# Mutating a minibinder against a META domain-containing protein from Hydrogenophaga

Target sequence: MPLSDPIPPVRRLLLALGTCLTLAACATSQAVPPLAGSEWRLSHINDDAVLAHPPATLVFGADGRLSGHGTCNRFTASYRLDSDRLTIGPVAATRIGCPGPVGQQENRYLQALQGAAQVRQQDGGLLIRSDSPAAVLRFVPARP

Starting binder: QSRLELYFFNSKDGEKLFMKVVEKLEKLPKEEPEVIVRVEFQGRIHRFRARLFPNGSAVIDYLGIEQ

All structures here are models, and the effects on binding are computed estimates that no experiment has checked.

## Trial 1: F9->Y/A58->M

The calculation favors F9->Y/A58->M. Binder residue 9, in helix 1, keeps its backbone hydrogen bond to target R74, adds one to H69, and now rests against T94 and I96. In strand 3, M58 does what alanine did, pairing its backbone with target V91 and A93 and touching A92. The new contacts point toward Y9, but neither mutation is tested alone. Both enter the parent sequence.

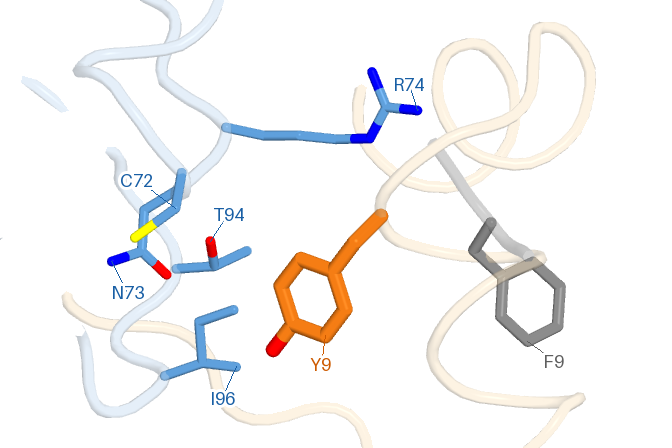
F9->Y near target C72, N73, R74, T94 and I96, with the old side chain gray, the new one orange and target residues blue. Throughout, dashed lines are the polar contacts of just the one model drawn; a bond that most other predictions lack is treated as absent in the text.

## Trial 2: F8->S/I60->L

F8->S/I60->L is expected to hurt. Serine keeps the backbone bond from helix 1 to target R74 but lacks the ring that lay against T94, and binder Y9 loses its contacts with H69, T94 and I96. In strand 3, L60 adds a backbone bond to target R95. A loosened helix 1 may outweigh that addition. The pair is dropped.

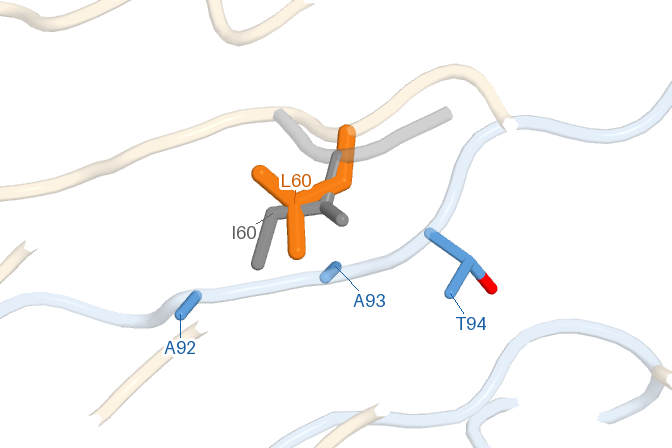
I60->L beside target A92, A93 and T94.

## Trial 3: F8->L

On its own, F8->L gives a predicted loss. The backbone bond to target R74 survives, while the contact with T94 disappears. Being hydrophobic is apparently not enough here, and the broad, flat ring probably reaches surface that leucine cannot. F8 stays.

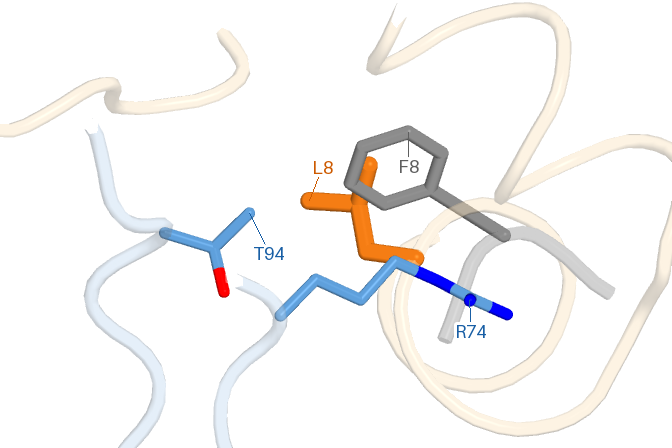
F8->L with target R74 and T94.

## Trial 4: Y9->R/E15->D

The variant Y9->R/E15->D is inferior by the score. In helix 2, D15 makes a salt bridge with target R74, which the glutamate only grazed. Binder R9, however, gives up the tyrosine's contacts with target H69, T94 and I96, and brings positive charge near R74. Either effect could offset the bridge, and neither mutation is kept.

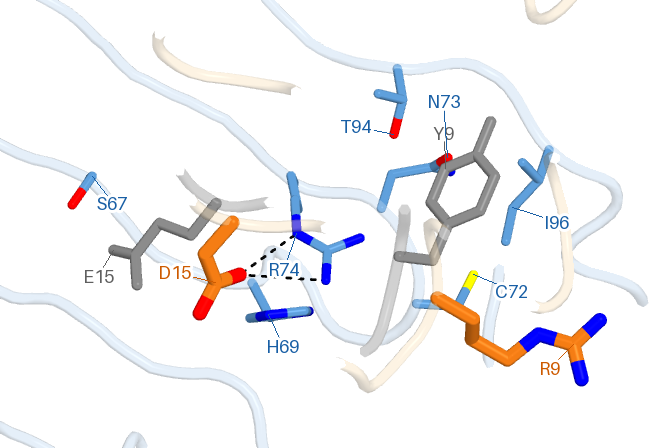
Y9->R/E15->D among target S67, H69, C72, N73, R74, T94 and I96.

## Trial 5: V59->I

V59->I leaves predicted binding about the same. Both side chains lie against target R95 from strand 3, and the extra carbon finds no new partner. The parent sequence keeps valine.

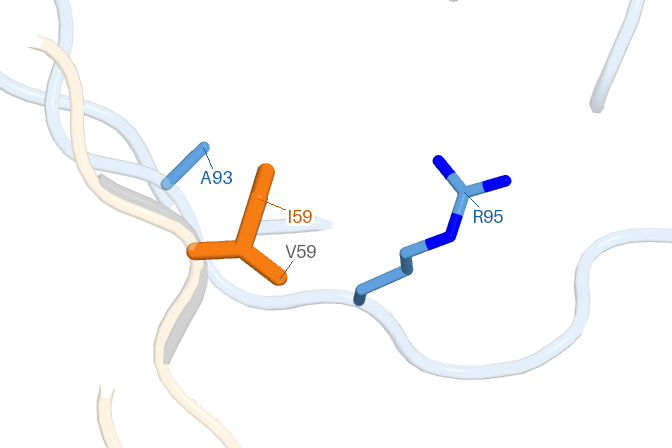
V59->I next to target A93 and R95.

## Trial 6: Y7->W/E32->D

With Y7->W/E32->D, the binder is predicted to bind better. Neither position 7 in helix 1 nor position 32 in a loop touches the target consistently, before or after. Binder M19 picks up a contact with target S67, but the contacts offer no clear explanation for the gain. Both mutations are carried forward.

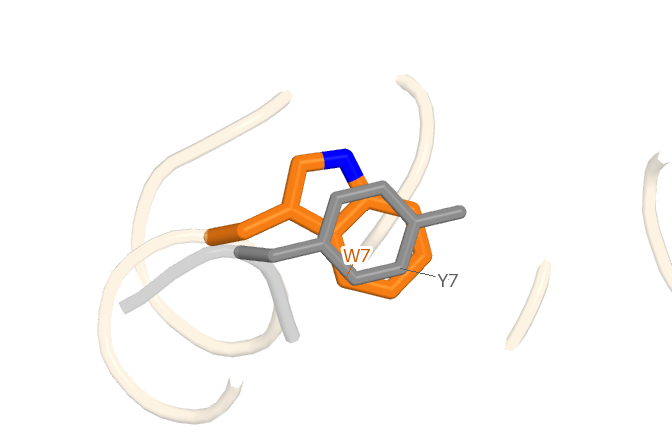
Y7->W, with no target residue near enough to draw.

## Trial 7: K12->R

The calculation is essentially indifferent to K12->R. The lysine in helix 2 has no lasting target contact, while arginine comes near the like-charged target R143. That adds no attraction and carries no evident penalty. K12 remains.

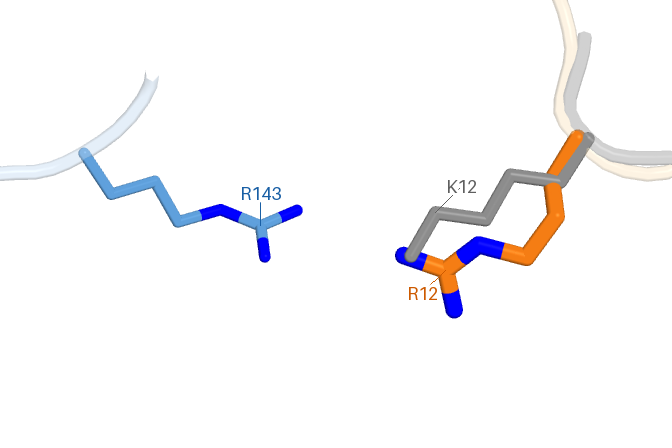
K12->R and target R143.

## Trial 8: N10->K/I60->A

N10->K/I60->A is disfavored by the calculation. Residue 10 in helix 1 only brushes the target either way, though lysine puts a positive charge near target R74. Binder A60 keeps the backbone bond to target A93, and M19 loses S67. Charge repulsion or poorer packing around the smaller alanine could be responsible. The parent sequence is unchanged.

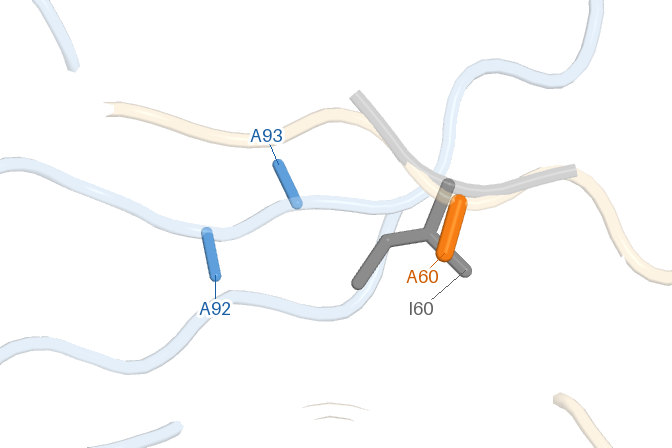
I60->A alongside target A92 and A93.

## Trial 9: E15->D/S57->A

A predicted loss follows from E15->D/S57->A. Binder D15 again bridges to target R74, and M19 slips off S67. At position 57 in strand 3, alanine skims target P90 and V91 as serine did, but has no hydroxyl. Both variants containing D15 fall behind, so its salt bridge is no guarantee of a gain, although each includes another mutation. This pair is also discarded.

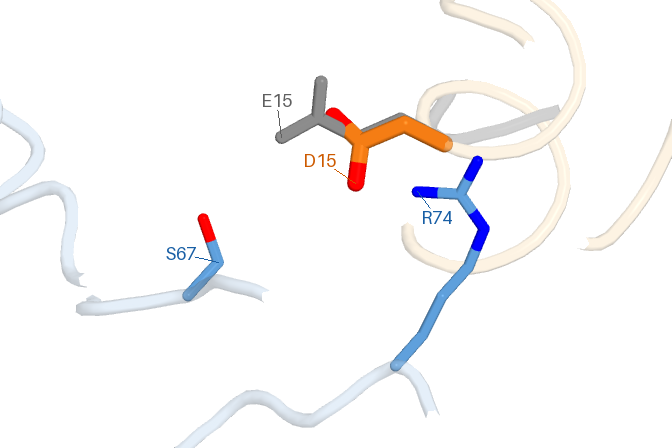
E15->D with target S67 and R74.

## Trial 10: F8->L/F18->Y

F8->L/F18->Y is predicted to bind far worse. L8 again loses target T94. In helix 2, Y18 keeps the phenylalanine's contacts with target R74, F75, T76 and T94 and hydrogen-bonds to the backbone of T76 and A92. Nearby, binder M19 loses S67 and V22 loses A92.

F8->L alone cost less in an earlier parent sequence, which suggests that Y18 adds to the damage. Its hydroxyl may crowd a snug site, or cost more to strip of water than its bonds return. Both phenylalanines stay.

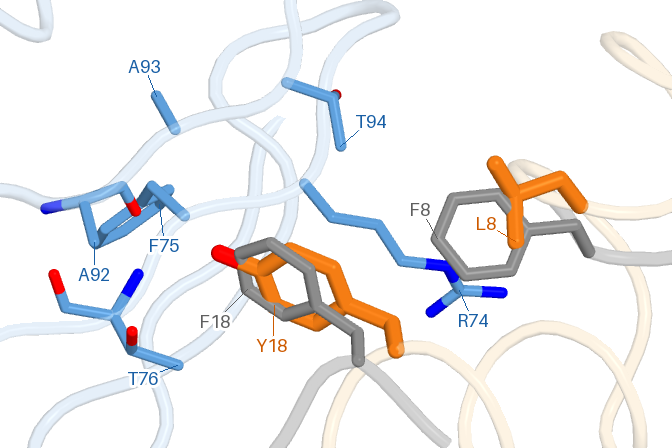
F8->L/F18->Y against target R74, F75, T76, A92, A93 and T94.

## Trial 11: S57->V

The single mutation S57->V brings a large predicted loss. Valine makes only glancing contact with target P90, V91 and Q114, and no established contact is lost, so the interface does not explain the drop. The serine hydroxyl may support the binder's own shape where strand 3 begins. S57 is retained.

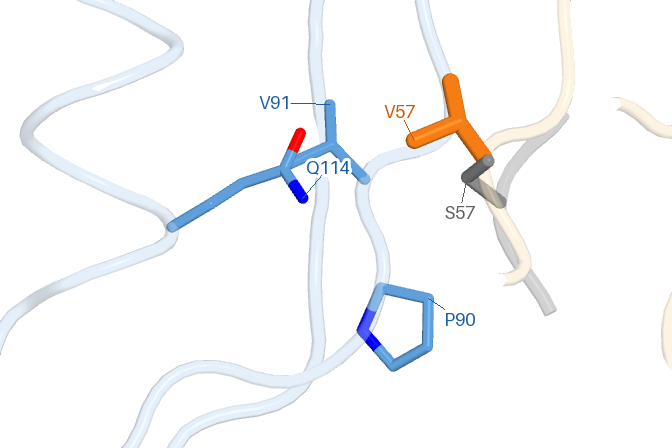
S57->V near target P90, V91 and Q114.

## Trial 12: M19->N/V22->Q

The calculation strongly disfavors M19->N/V22->Q. In the parent sequence, these helix 2 residues cover target S67, T76 and A92. N19 loses T76 and hardly reaches S67, while Q22 hydrogen-bonds to T76 but leaves A92. Binder F18 also loses T94. One hydrogen bond seems poor compensation for disrupting a nonpolar patch, and the pair is rejected.

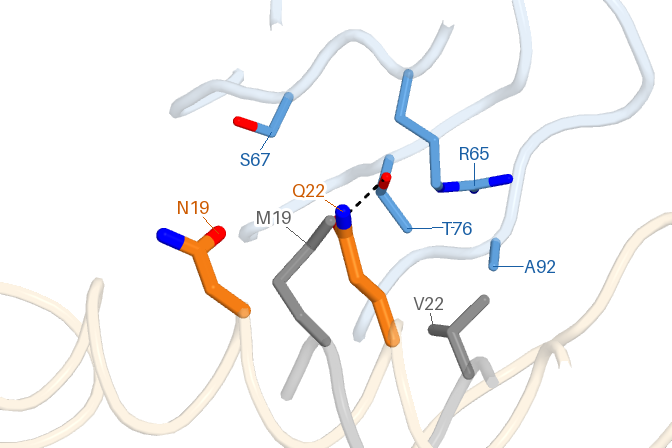
M19->N/V22->Q facing target R65, S67, T76 and A92.

## Trial 13: S57->T/V59->A

S57->T/V59->A comes out level by the score. Binder T57 settles against target P90, and A59 still touches R95. Threonine is branched like valine but has a hydroxyl like serine, which fits the idea that the hydroxyl matters at position 57. The two mutations could also be cancelling each other. Neither is adopted.

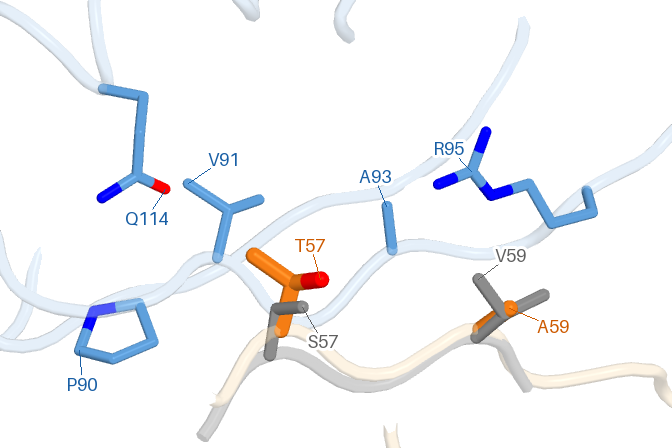
S57->T/V59->A beside target P90, V91, A93, R95 and Q114.

## Trial 14: Y9->N

Y9->N is superior by the score. Binder N9 keeps the backbone bonds to target H69 and R74 and the contact with I96. Its side chain now hydrogen-bonds to the backbone of C72 and R74, and to T94, which tyrosine merely leaned on. A short amide can both donate and accept hydrogen bonds, so it seems well matched to this polar recess. N9 joins the parent sequence.

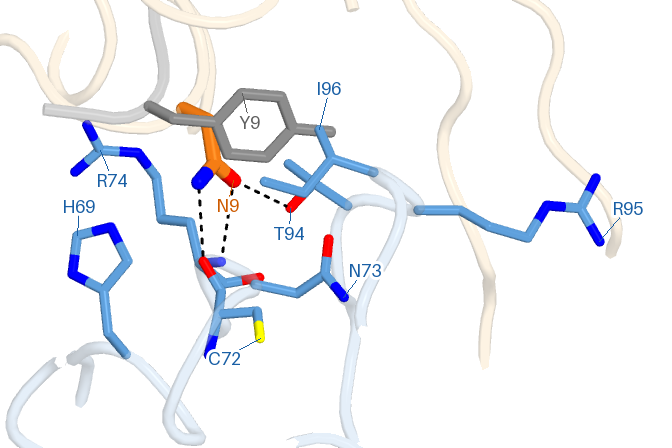
Y9->N surrounded by target H69, C72, N73, R74, T94, R95 and I96.

## Trial 15: F8->Q/M58->A

F8->Q/M58->A is expected to hurt badly. Binder Q8 touches target I96 but loses both T94 and the backbone bond to R74. Although W7 now reaches T94, N9 loses its bonds to target H69 and C72, and Q1 leaves I96. A58 preserves the strand pairing and the A92 contact. The visible disruption thus centers on helix 1, and both mutations are set aside.

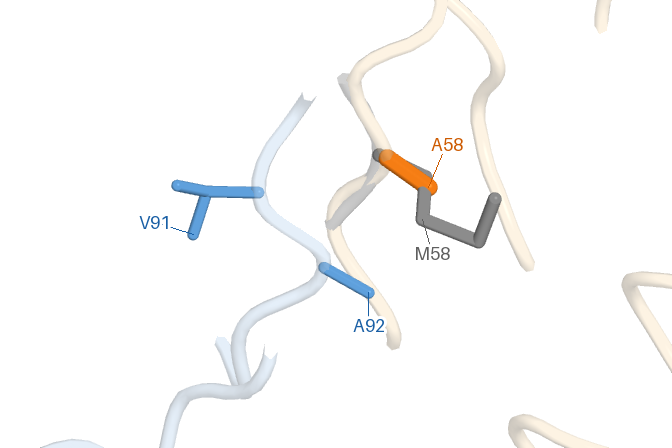
M58->A with target V91 and A92.

## Trial 16: F8->Q/V59->E

F8->Q/V59->E is predicted to bind worse. Binder Q8 shifts to target I96 as before, and N9 loses the same bonds, suggesting that F8 helps position its neighbor. E59 lies against target R95 without forming a salt bridge. The loss is smaller than in trial 15, which could reflect a benefit from M58, E59 or both. The parent sequence stands.

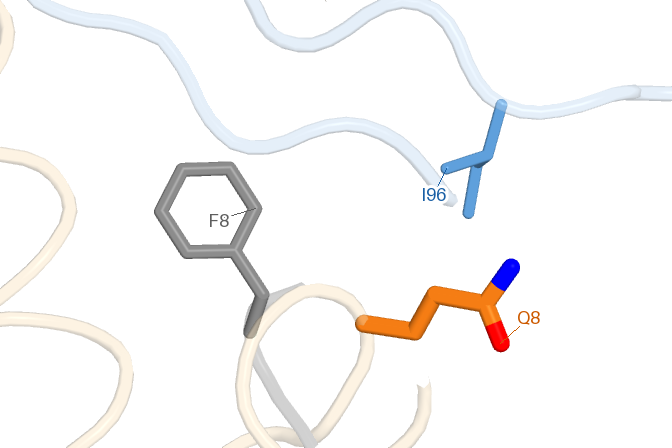
F8->Q near target I96, with the old binder superimposed on the new pose.

## The resulting design

The best design comes from trial 14 and carries Y7->W/F9->N/E32->D/A58->M. It is predicted to bind far better than the starting binder, and its interface is modeled with confidence.

Final binder: QSRLELWFNNSKDGEKLFMKVVEKLEKLPKEDPEVIVRVEFQGRIHRFRARLFPNGSMVIDYLGIEQ

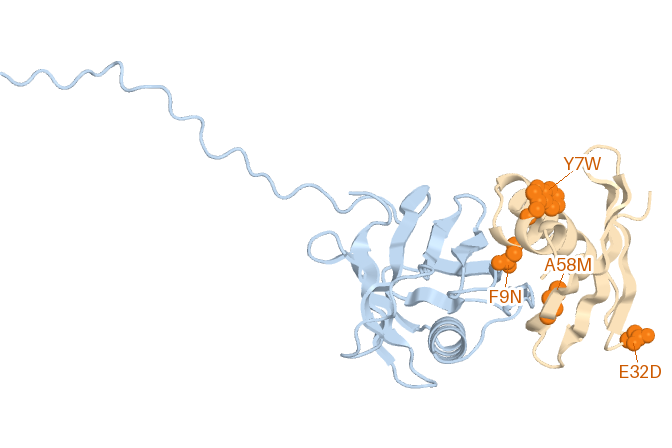
The whole final complex, with the target pale blue, the binder pale orange and side chains that differ from the start as orange spheres.

## What this target wants from a binder

At helix 1, the predictions favor phenylalanine at position 8 against target T94, with asparagine at position 9 bonding to H69, C72, R74 and T94. Every variant that replaces F8 does worse.

On helix 2, they favor nonpolar F18, M19 and V22 over the patch around target T76. The model also places binder E15 against target R74 and gives E26 a salt bridge to R65.

Strand 3 pairs with target V91, A93 and R95 through the backbone of M58 and I60, while binder D61 bridges to R95. Position 59 appears tolerant, and position 57 seems to need a small hydroxyl-bearing side chain. W7 and D32 help as a pair, for unclear reasons.

The predictions argue against valine at 57 and, less directly because these were tested in pairs, against polar replacements at 18, 19 and 22 or added positive charge near target R74. A new hydrogen bond or salt bridge looks most useful when the surrounding contacts survive.